Client: Which surface of the target, a bacterial RidA family protein, does this antibody Fv cover?
Target: MQSGAVYSDQAPAAVGPYSQARWAGDFLFVSGQIGLEPAKGQLVNGGVQFQAIQAMRNLAAILQAAGLGWTQVVKVTIFLANMVDFAVVNQAYASFFEEGAALPARVCVAVAGLPKGALVEIEAVACKG
Starting design: VH: QVQLQESGPGLVKPSETLSLTCTVSGFSVSDYNLHWVRQAPGKGLEWLGVIRVFGISDYNTPFTSRLTISVDTSKNQFSLKLSSVTAADTAVYYCARRRWDSKAHWGQGTLVTVSS VL: EIVLTQSPDFQSVTPKEKVTITCRASQSVRTYLHWYQQKPDQSPKLLIKHTSELESGIPSRFSGSGSGTDFTLTINSLEAEDAATYYCQQLTDDTRTFGQGTKLEIK

Computed backbone of the complex, before any changes:
């Protein structure tokens, strides 16, 4: 059985040899998300800020399917197509946290390229109680 | 100083659209998460939704088909529209701003009664 | 949806008494739980964030504890101004549910 695999129909389906997320002990490892609209599997319009919001929504849906939320996320990795987008992506990312939230550890780097020509990809590791 | 103030009609007829505006001062609506929360008489608080930076909204599940939250940056306001109201939508409605690095601030609330 | 159940719904209290209010979540929220105070005809006021972190300007007689599914708000020496309704709120998912409230009244 694929014990430990997590699926949400509110996030883009896995279209290759990976799970949307997978438990290992108390840790949930969530596959990197790009700004795909879940139903159609296409990048959202409007540029990197909208792709970042959609990537965060996709992560949130997968976390919810595991019974988790942003407050259980302990690590985030942000991959950018171009570092000039850091400030706007950071603003989109920050909008998913409010005062009193435990903030995850984070890294942000620029990469040579992302799937489907995406401008941003975000992955997360969460820890249940 | 940060202030938020709700305004709109206090009485709305059933099946019509409830429409409220939150006017803010001391900050820009474009820089914060902007929330609507309500409280029916004698009941607890109920979160309705949020409009994030870049004008993107998320709504509590029971409201996704009836609720619109929008922002008007030129007037420094954000608004709520709730369609097809019933008596169950009678409540005090609060607007609020929130962000990871600052205190939440709430408006004073405004009572909206849904009655014929 | 994560349901928060507070206990008691109502308590009549005497000044200087220690008061304890509980909040139970239907599934784990770890430590991501806030406490709010709402006095009559006022908006809610954040008291405690993240289970136990006192918000700036809140008197030290307020404290919070717990984790997972069981949380407690404590008022160590009640003052008359503490008569209010108290709500817990979870922030682990997008529903951001509140508990039903606990009303404290002065005897």
């Amino acid at each position: 059985m694929q014990s430990g695999a997590v699926y949400s129909d509110q996030a883009p389906a896995a279209v290759g040899p990976y799970s949307q997320a997978r438990w290992a002990g108390d840790f949930l490892f969530v596959s990197g998300q790009i700004g795909l609209e879940p139903a159609k599997g296409q990048l959202v319009n409007g540029g990197v800020q909208f792709q970042a919001i959609q990537a965060m929504r996709n992560l949130a849906a997968i976390l919810q399917a595991a019974g988790l939320g942003w407050t259980q996320v302990v690590k985030v990795t942000i991959f950018l197509a171009n570092m000039v987008d850091f400030a706007v992506v950071n603003q989109a990312y920050a909008s998913f946290f409010e005062e009193g939230a435990a903030l995850p550890a984070r890294v942000c780097v620029a990469v040579a390229g992302l799937p489907k020509g995406a401008l941003v990809e975000i992955e997360a590791v969460a820890c249940k109680g | 100083q940060v202030q938020l103030q709700e305004s709109g009609p206090g009485l709305v007829k059933p099946s019509e659209t409830l429409s409220l505006t939150c006017t803010v001062s001391g900050f820009s609506v474009s820089d914060y998460n902007l929330h609507w929360v309500r409280q029916a008489p004698g009941k607890g608080l109920e979160w309705l939704g949020v409009i994030r930076v870049f004008g993107i909204s998320d709504y509590n599940t029971p409201f996704t088909s009836r609720l619109t939250i929008s922002v008007d940056t030129s007037k420094n306001q954000f608004s709520l529209k709730l369609s097809s109201v019933t008596a169950a939508d009678t409540a005090v409605y609060y607007c609020a701003r929130r962000r990871w690095d600052s205190k939440a601030h709430w408006g004073q609330g405004t009572l909206v009664t849904v009655s014929s | 949806e994560i349901v928060l159940t507070q206990s008691p719904d109502f308590q009549s209290v005497t000044p200087k008494e220690k008061v304890t209010i509980t909040c139970r979540a239907s599934q784990s929220v770890r430590t991501y739980l806030h406490w709010y105070q709402q006095k009559p005809d006022q908006s809610p006021k954040l008291l405690i964030k993240h289970t136990s972190e006192l918000e700036s300007g809140i008197p030290s007689r307020f404290s919070g504890s717990g984790s997972g599914t069981d949380f407690t708000l404590t008022i160590n020496s009640l003052e008359a101004e503490d008569a209010a309704t108290y709500y817990c709120q979870q922030l682990t998912d997008d529903t951001r549910t509140f508990g039903q409230g606990t009303k404290l009244e002065i005897k």

Consultant: It covers helices bearing target F50, R57, Q72 and S95, and the acidic loop around E98 and E99. Numbering runs sequentially along each chain, and residues without a heavy-chain or light-chain label are the target's. All structures and outcomes here are computed predictions, untested by experiment.

Client: The first trial makes heavy-chain S57->T and R99->G, whose backbones bond to R57 and E99, plus light-chain S52->N, out of contact, and D93->S, grazing G69. Is this variant predicted to bind worse than the starting parent?

Consultant: Yes, worse. Both backbone bonds survive, but heavy-chain H35 loses its hydrogen bond to E98, and heavy-chain R98 its salt bridge to E99. Glycine may loosen the binder's loop.

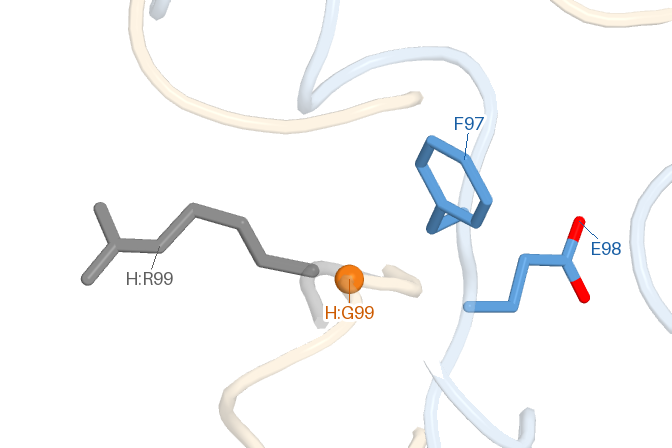
Heavy-chain R99->G near F97 and E98, with the old side chain gray, the new orange and target residues blue. Here and below, any dashes link polar atoms that lie close in one sampled model; the text follows the consensus of the predictions, so the two can differ.

Client: Heavy-chain N33 bonds to S95 and E98, heavy-chain I56 rests on F50 and I53, and heavy-chain A104 and light-chain L91 skim the acidic loop. Determine whether predicted binding rises after heavy-chain N33->Q, I56->F and A104->K with light-chain L91->N.

Consultant: No, it falls. The lysine pairs with E99, but the glutamine bonds to the S95 and F97 backbones and misses E98, perhaps because it is too long.

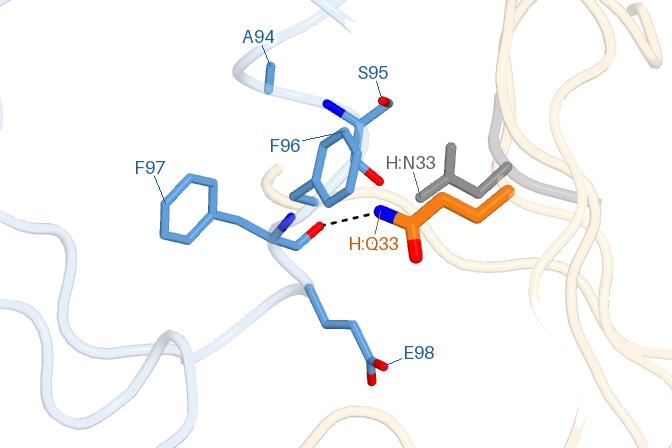
Heavy-chain N33->Q beside target S95, F97 and E98.

Client: How's modelled binding affected by heavy-chain N33->F with light-chain V29->L and T92->I? Both original light-chain residues touch Q72, and the threonine's backbone bonds to G69.

Consultant: Very negatively. No reliable pose emerges, but phenylalanine cannot supply the asparagine's side-chain hydrogen bonds, which may contribute.

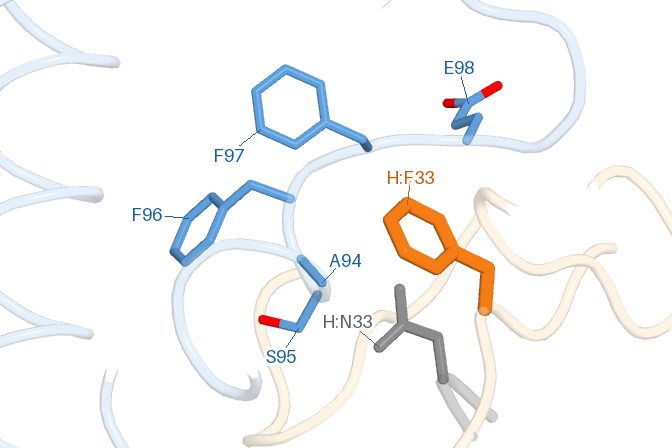
Heavy-chain N33->F beside target A94 through E98.

Client: Heavy-chain R98 lies against E98 and pairs with E99. Would swapping the parent for the heavy-chain N33->D, R98->S variant improve predicted binding?

Consultant: No, a large setback, with no dependable placement. Adding a negative charge while removing a positive one plausibly repels the acidic loop.

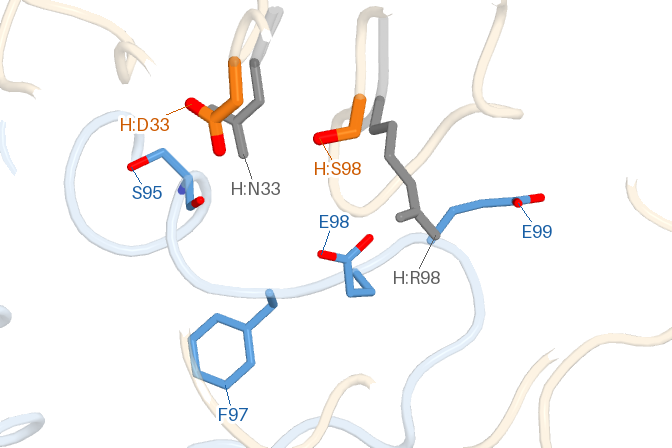
Heavy-chain N33->D and R98->S near target S95, E98 and E99.

Client: I was wondering whether heavy-chain R52->K and R99->L with light-chain R30->G and H34->F weaken predicted binding. Heavy-chain R52 holds S95 and F96, light-chain R30 meets Q72 and C127, and the others touch E99.

Consultant: Yes, it is much weaker, and the new contacts are uncertain. Lysine may fail to reproduce arginine's flat, hydrogen-bonding tip against S95, though no change is isolated.

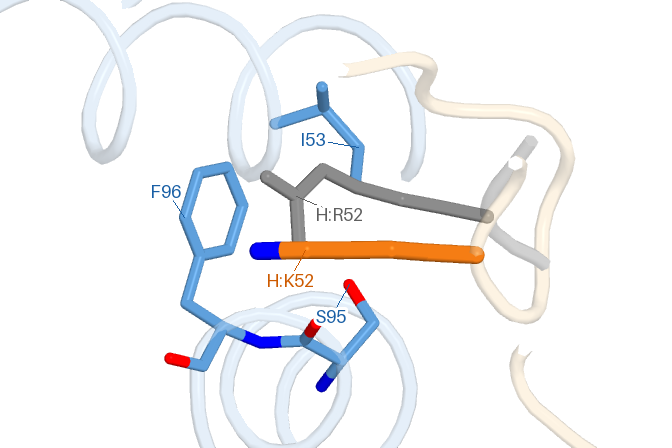
Heavy-chain R52->K, overlaid on the parent's pose, near target I53, S95 and F96.

Client: Heavy-chain H35 and light-chain R96 both engage E98, while light-chain D93 grazes G69. Is heavy-chain H35->R with light-chain D93->Q and R96->E predicted to bind worse than the parent?

Consultant: Yes, worse. The new arginine pairs with E98, but the glutamate finds no steady target partner. Replacing a base with an acid near E98 probably costs more than the arginine restores.

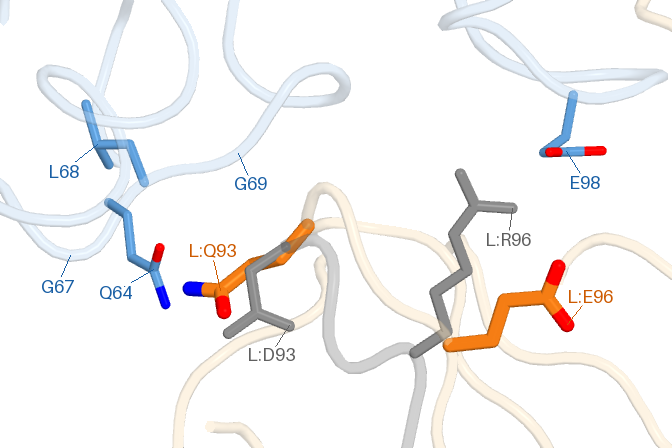
Light-chain D93->Q and R96->E with target Q64, G69 and E98.

Client: Determine whether computed binding rises after heavy-chain V53->S, S57->I and R99->F. The valine leans on Q91, and the others make backbone bonds to R57 and E99.

Consultant: No, it falls sharply. Lost valine packing or two bulkier loop residues could be responsible, but there is no trustworthy pose to tell from.

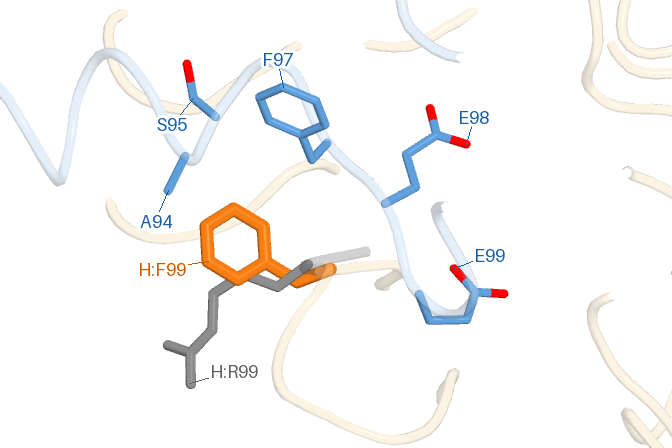
Heavy-chain R99->F near target F97, E98 and E99.

Client: Heavy-chain W100 nestles against F97, E98 and L103, and light-chain R30 against Q72. How's predicted binding affected by heavy-chain W100->V with light-chain R30->Y?

Consultant: Negatively, by a wide margin. The docking is unresolved, though valine seems too small to cover the tryptophan's patch.

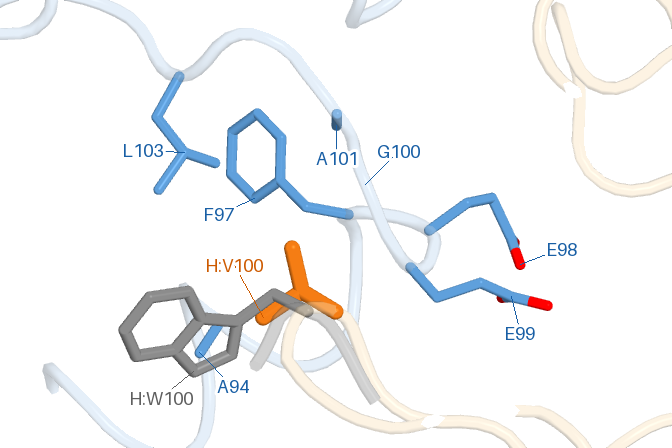
Heavy-chain W100->V with target F97, E98 and L103.

Client: Would adopting heavy-chain D101->N with light-chain D93->T and D94->L improve predicted binding? The first aspartate has no stable contact, and the others brush G69 and A60.

Consultant: Yes, an improvement, and this becomes the parent. The leucine settles against A60 and F96, the threonine grazes L68 and G69, and the asparagine stays free. Hydrophobic packing may help, as may shedding three negative charges when binding an acidic loop.

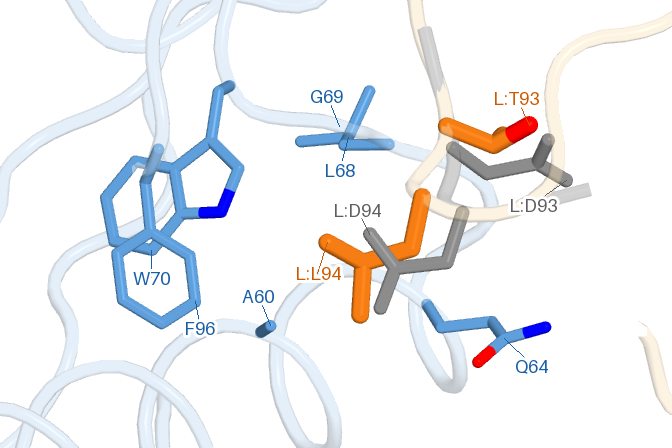
Light-chain D94->L and D93->T near target A60, L68, G69 and F96.

Client: Light-chain R30 now reaches C127 and G129, while light-chain T92 meets G69 and Q72. Might you tell me if light-chain R30->S and T92->Q make for a weaker predicted binder?

Consultant: Not weaker; stronger, in fact, so both carry forward. Serine sits against Q72, while glutamine hydrogen-bonds to it and covers G69. Light-chain Y32 also gains bonds to the E98 and E99 backbones. Neutral polar groups may fit better around Q72.

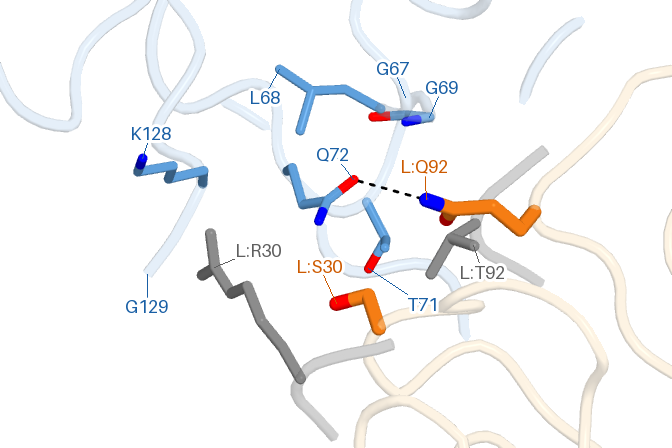
Light-chain T92->Q and R30->S near target G69, Q72 and G129.

Client: Is heavy-chain R52->T and F54->A with light-chain S30->A and L91->K predicted to bind worse than this parent? The arginine holds S95 and F96, the phenylalanine spans Q49, F50, V88, Q91 and A92, and the light-chain pair touch Q72 and E98.

Consultant: Yes, far worse, without a credible pose. Shrinking two large side chains likely strips away much of the packing against the helices.

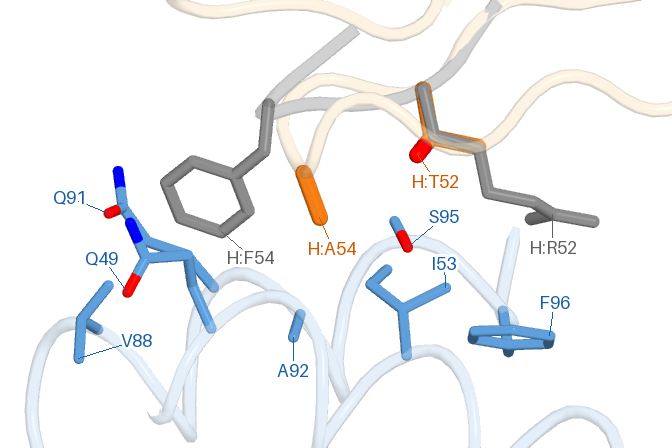
Heavy-chain F54->A and R52->T, overlaid on the parent's pose, near target Q49, V88, A92 and S95.

Client: Determine whether predicted binding rises after heavy-chain R52->Y, S57->V and D58->E with light-chain L94->F. The arginine and leucine share F96, the arginine also bonds to S95, and the other two bind R57.

Consultant: No, it falls steeply. Glutamate keeps the R57 salt bridge, but valine loses the backbone bond, tyrosine only skims S95, and phenylalanine rests on A60. A lost grip on S95 and F96 is a likely cause.

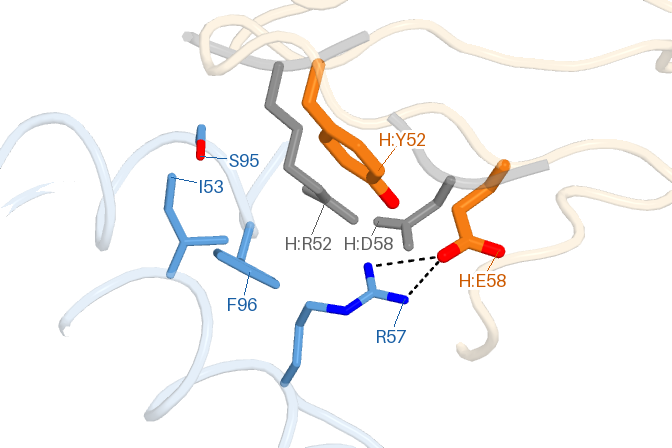
Heavy-chain R52->Y and D58->E with target R57, S95 and F96.

Client: How's modelled binding affected by heavy-chain S57->A with light-chain E53->Q and L91->T? The serine's backbone bonds to R57, and the others brush G100 and E98.

Consultant: Negatively. Alanine keeps that bond, glutamine still brushes G100, and threonine presses on E98, which loses its bonds to heavy-chain N33 and H35. Other loop contacts form, however, so the contacts don't clearly explain the decline.

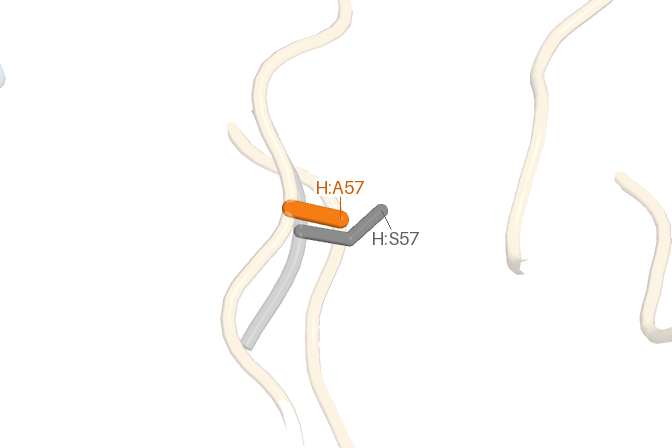
Heavy-chain S57->A, with no target residue near enough to draw.

Client: Would taking heavy-chain F54->M and R99->K with light-chain Q92->R improve predicted binding? The originals contact, respectively, the helical patch around V88, the E99 backbone, and G69 with Q72.

Consultant: No, a major setback. Lysine keeps the backbone bond and arginine reaches G67 and Q72, but methionine retains only Q49 and F50. A flexible chain probably cannot bridge the helices as the ring does.

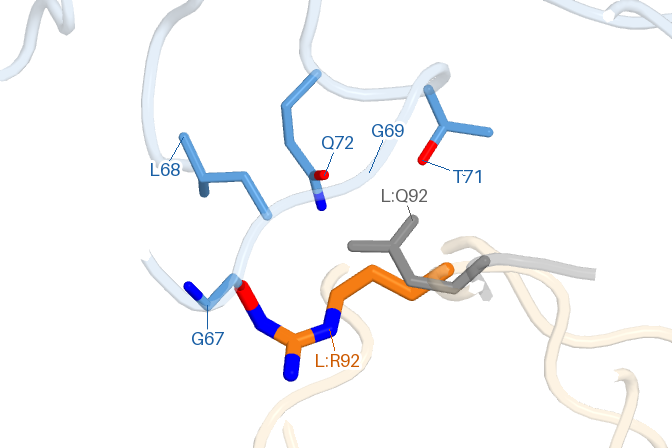
Light-chain Q92->R near target G67, G69 and Q72.

Client: I was wondering whether heavy-chain R98->T and S102->A with light-chain Y32->S and E53->Q weaken predicted binding. The arginine pairs with E98 and E99, the tyrosine bonds to their backbones and covers T71, G100 and A101, and the others graze E99 and G100.

Consultant: It is stronger, in fact, and all four are kept. The new serine bonds to T71 and glutamine to the G100 backbone, while threonine and alanine merely brush the loop. Several heavy-chain bonds to E98 and E99 vanish as light-chain K49 and H50 engage E99. Smaller side chains may let the loop settle against the light chain.

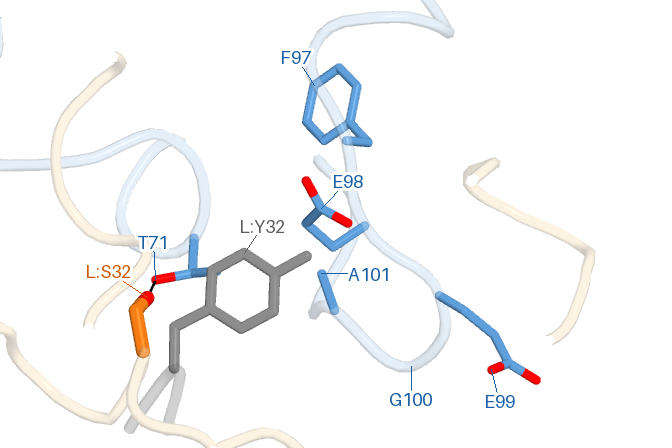
Light-chain Y32->S near target T71 and F97 through A101.

Client: Which design is best overall?

Consultant: That variant, predicted to bind far better than the start, with a confidently modelled interface. It carries heavy-chain R98->T, D101->N and S102->A, and light-chain R30->S, Y32->S, E53->Q, T92->Q, D93->T and D94->L.
Final design: VH: QVQLQESGPGLVKPSETLSLTCTVSGFSVSDYNLHWVRQAPGKGLEWLGVIRVFGISDYNTPFTSRLTISVDTSKNQFSLKLSSVTAADTAVYYCARTRWNAKAHWGQGTLVTVSS VL: EIVLTQSPDFQSVTPKEKVTITCRASQSVSTSLHWYQQKPDQSPKLLIKHTSQLESGIPSRFSGSGSGTDFTLTINSLEAEDAATYYCQQLQTLTRTFGQGTKLEIK

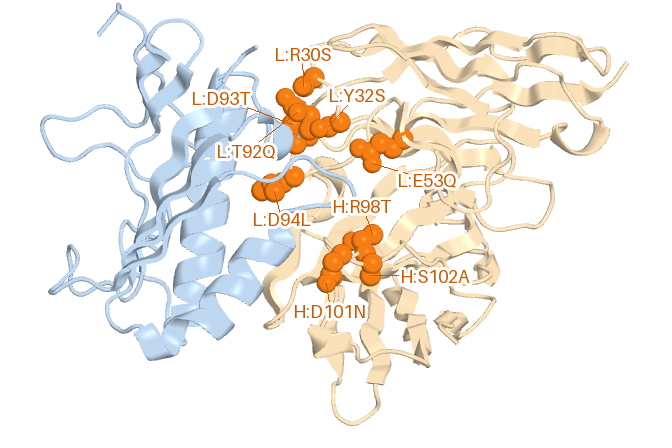
The final complex, with the target pale blue, the binder pale orange and changed side chains as orange spheres.

Client: What does this target want from a binder?

Consultant: Changes came in groups, so individual roles are inferred. The predictions favor aromatic heavy-chain F54 across the helices and heavy-chain W100 on F97 and L103, with heavy-chain R52 holding S95 and heavy-chain D58 pairing with R57. They also favor hydrophobic light-chain L94 against A60 and F96, neutral polar light-chain S30, S32 and Q92 around target T71 and Q72, and basic light-chain R96 and K49 facing target E98 and E99. They disfavor shrinking those aromatics, replacing heavy-chain N33, R52 or R99, and adding acids beside target E98.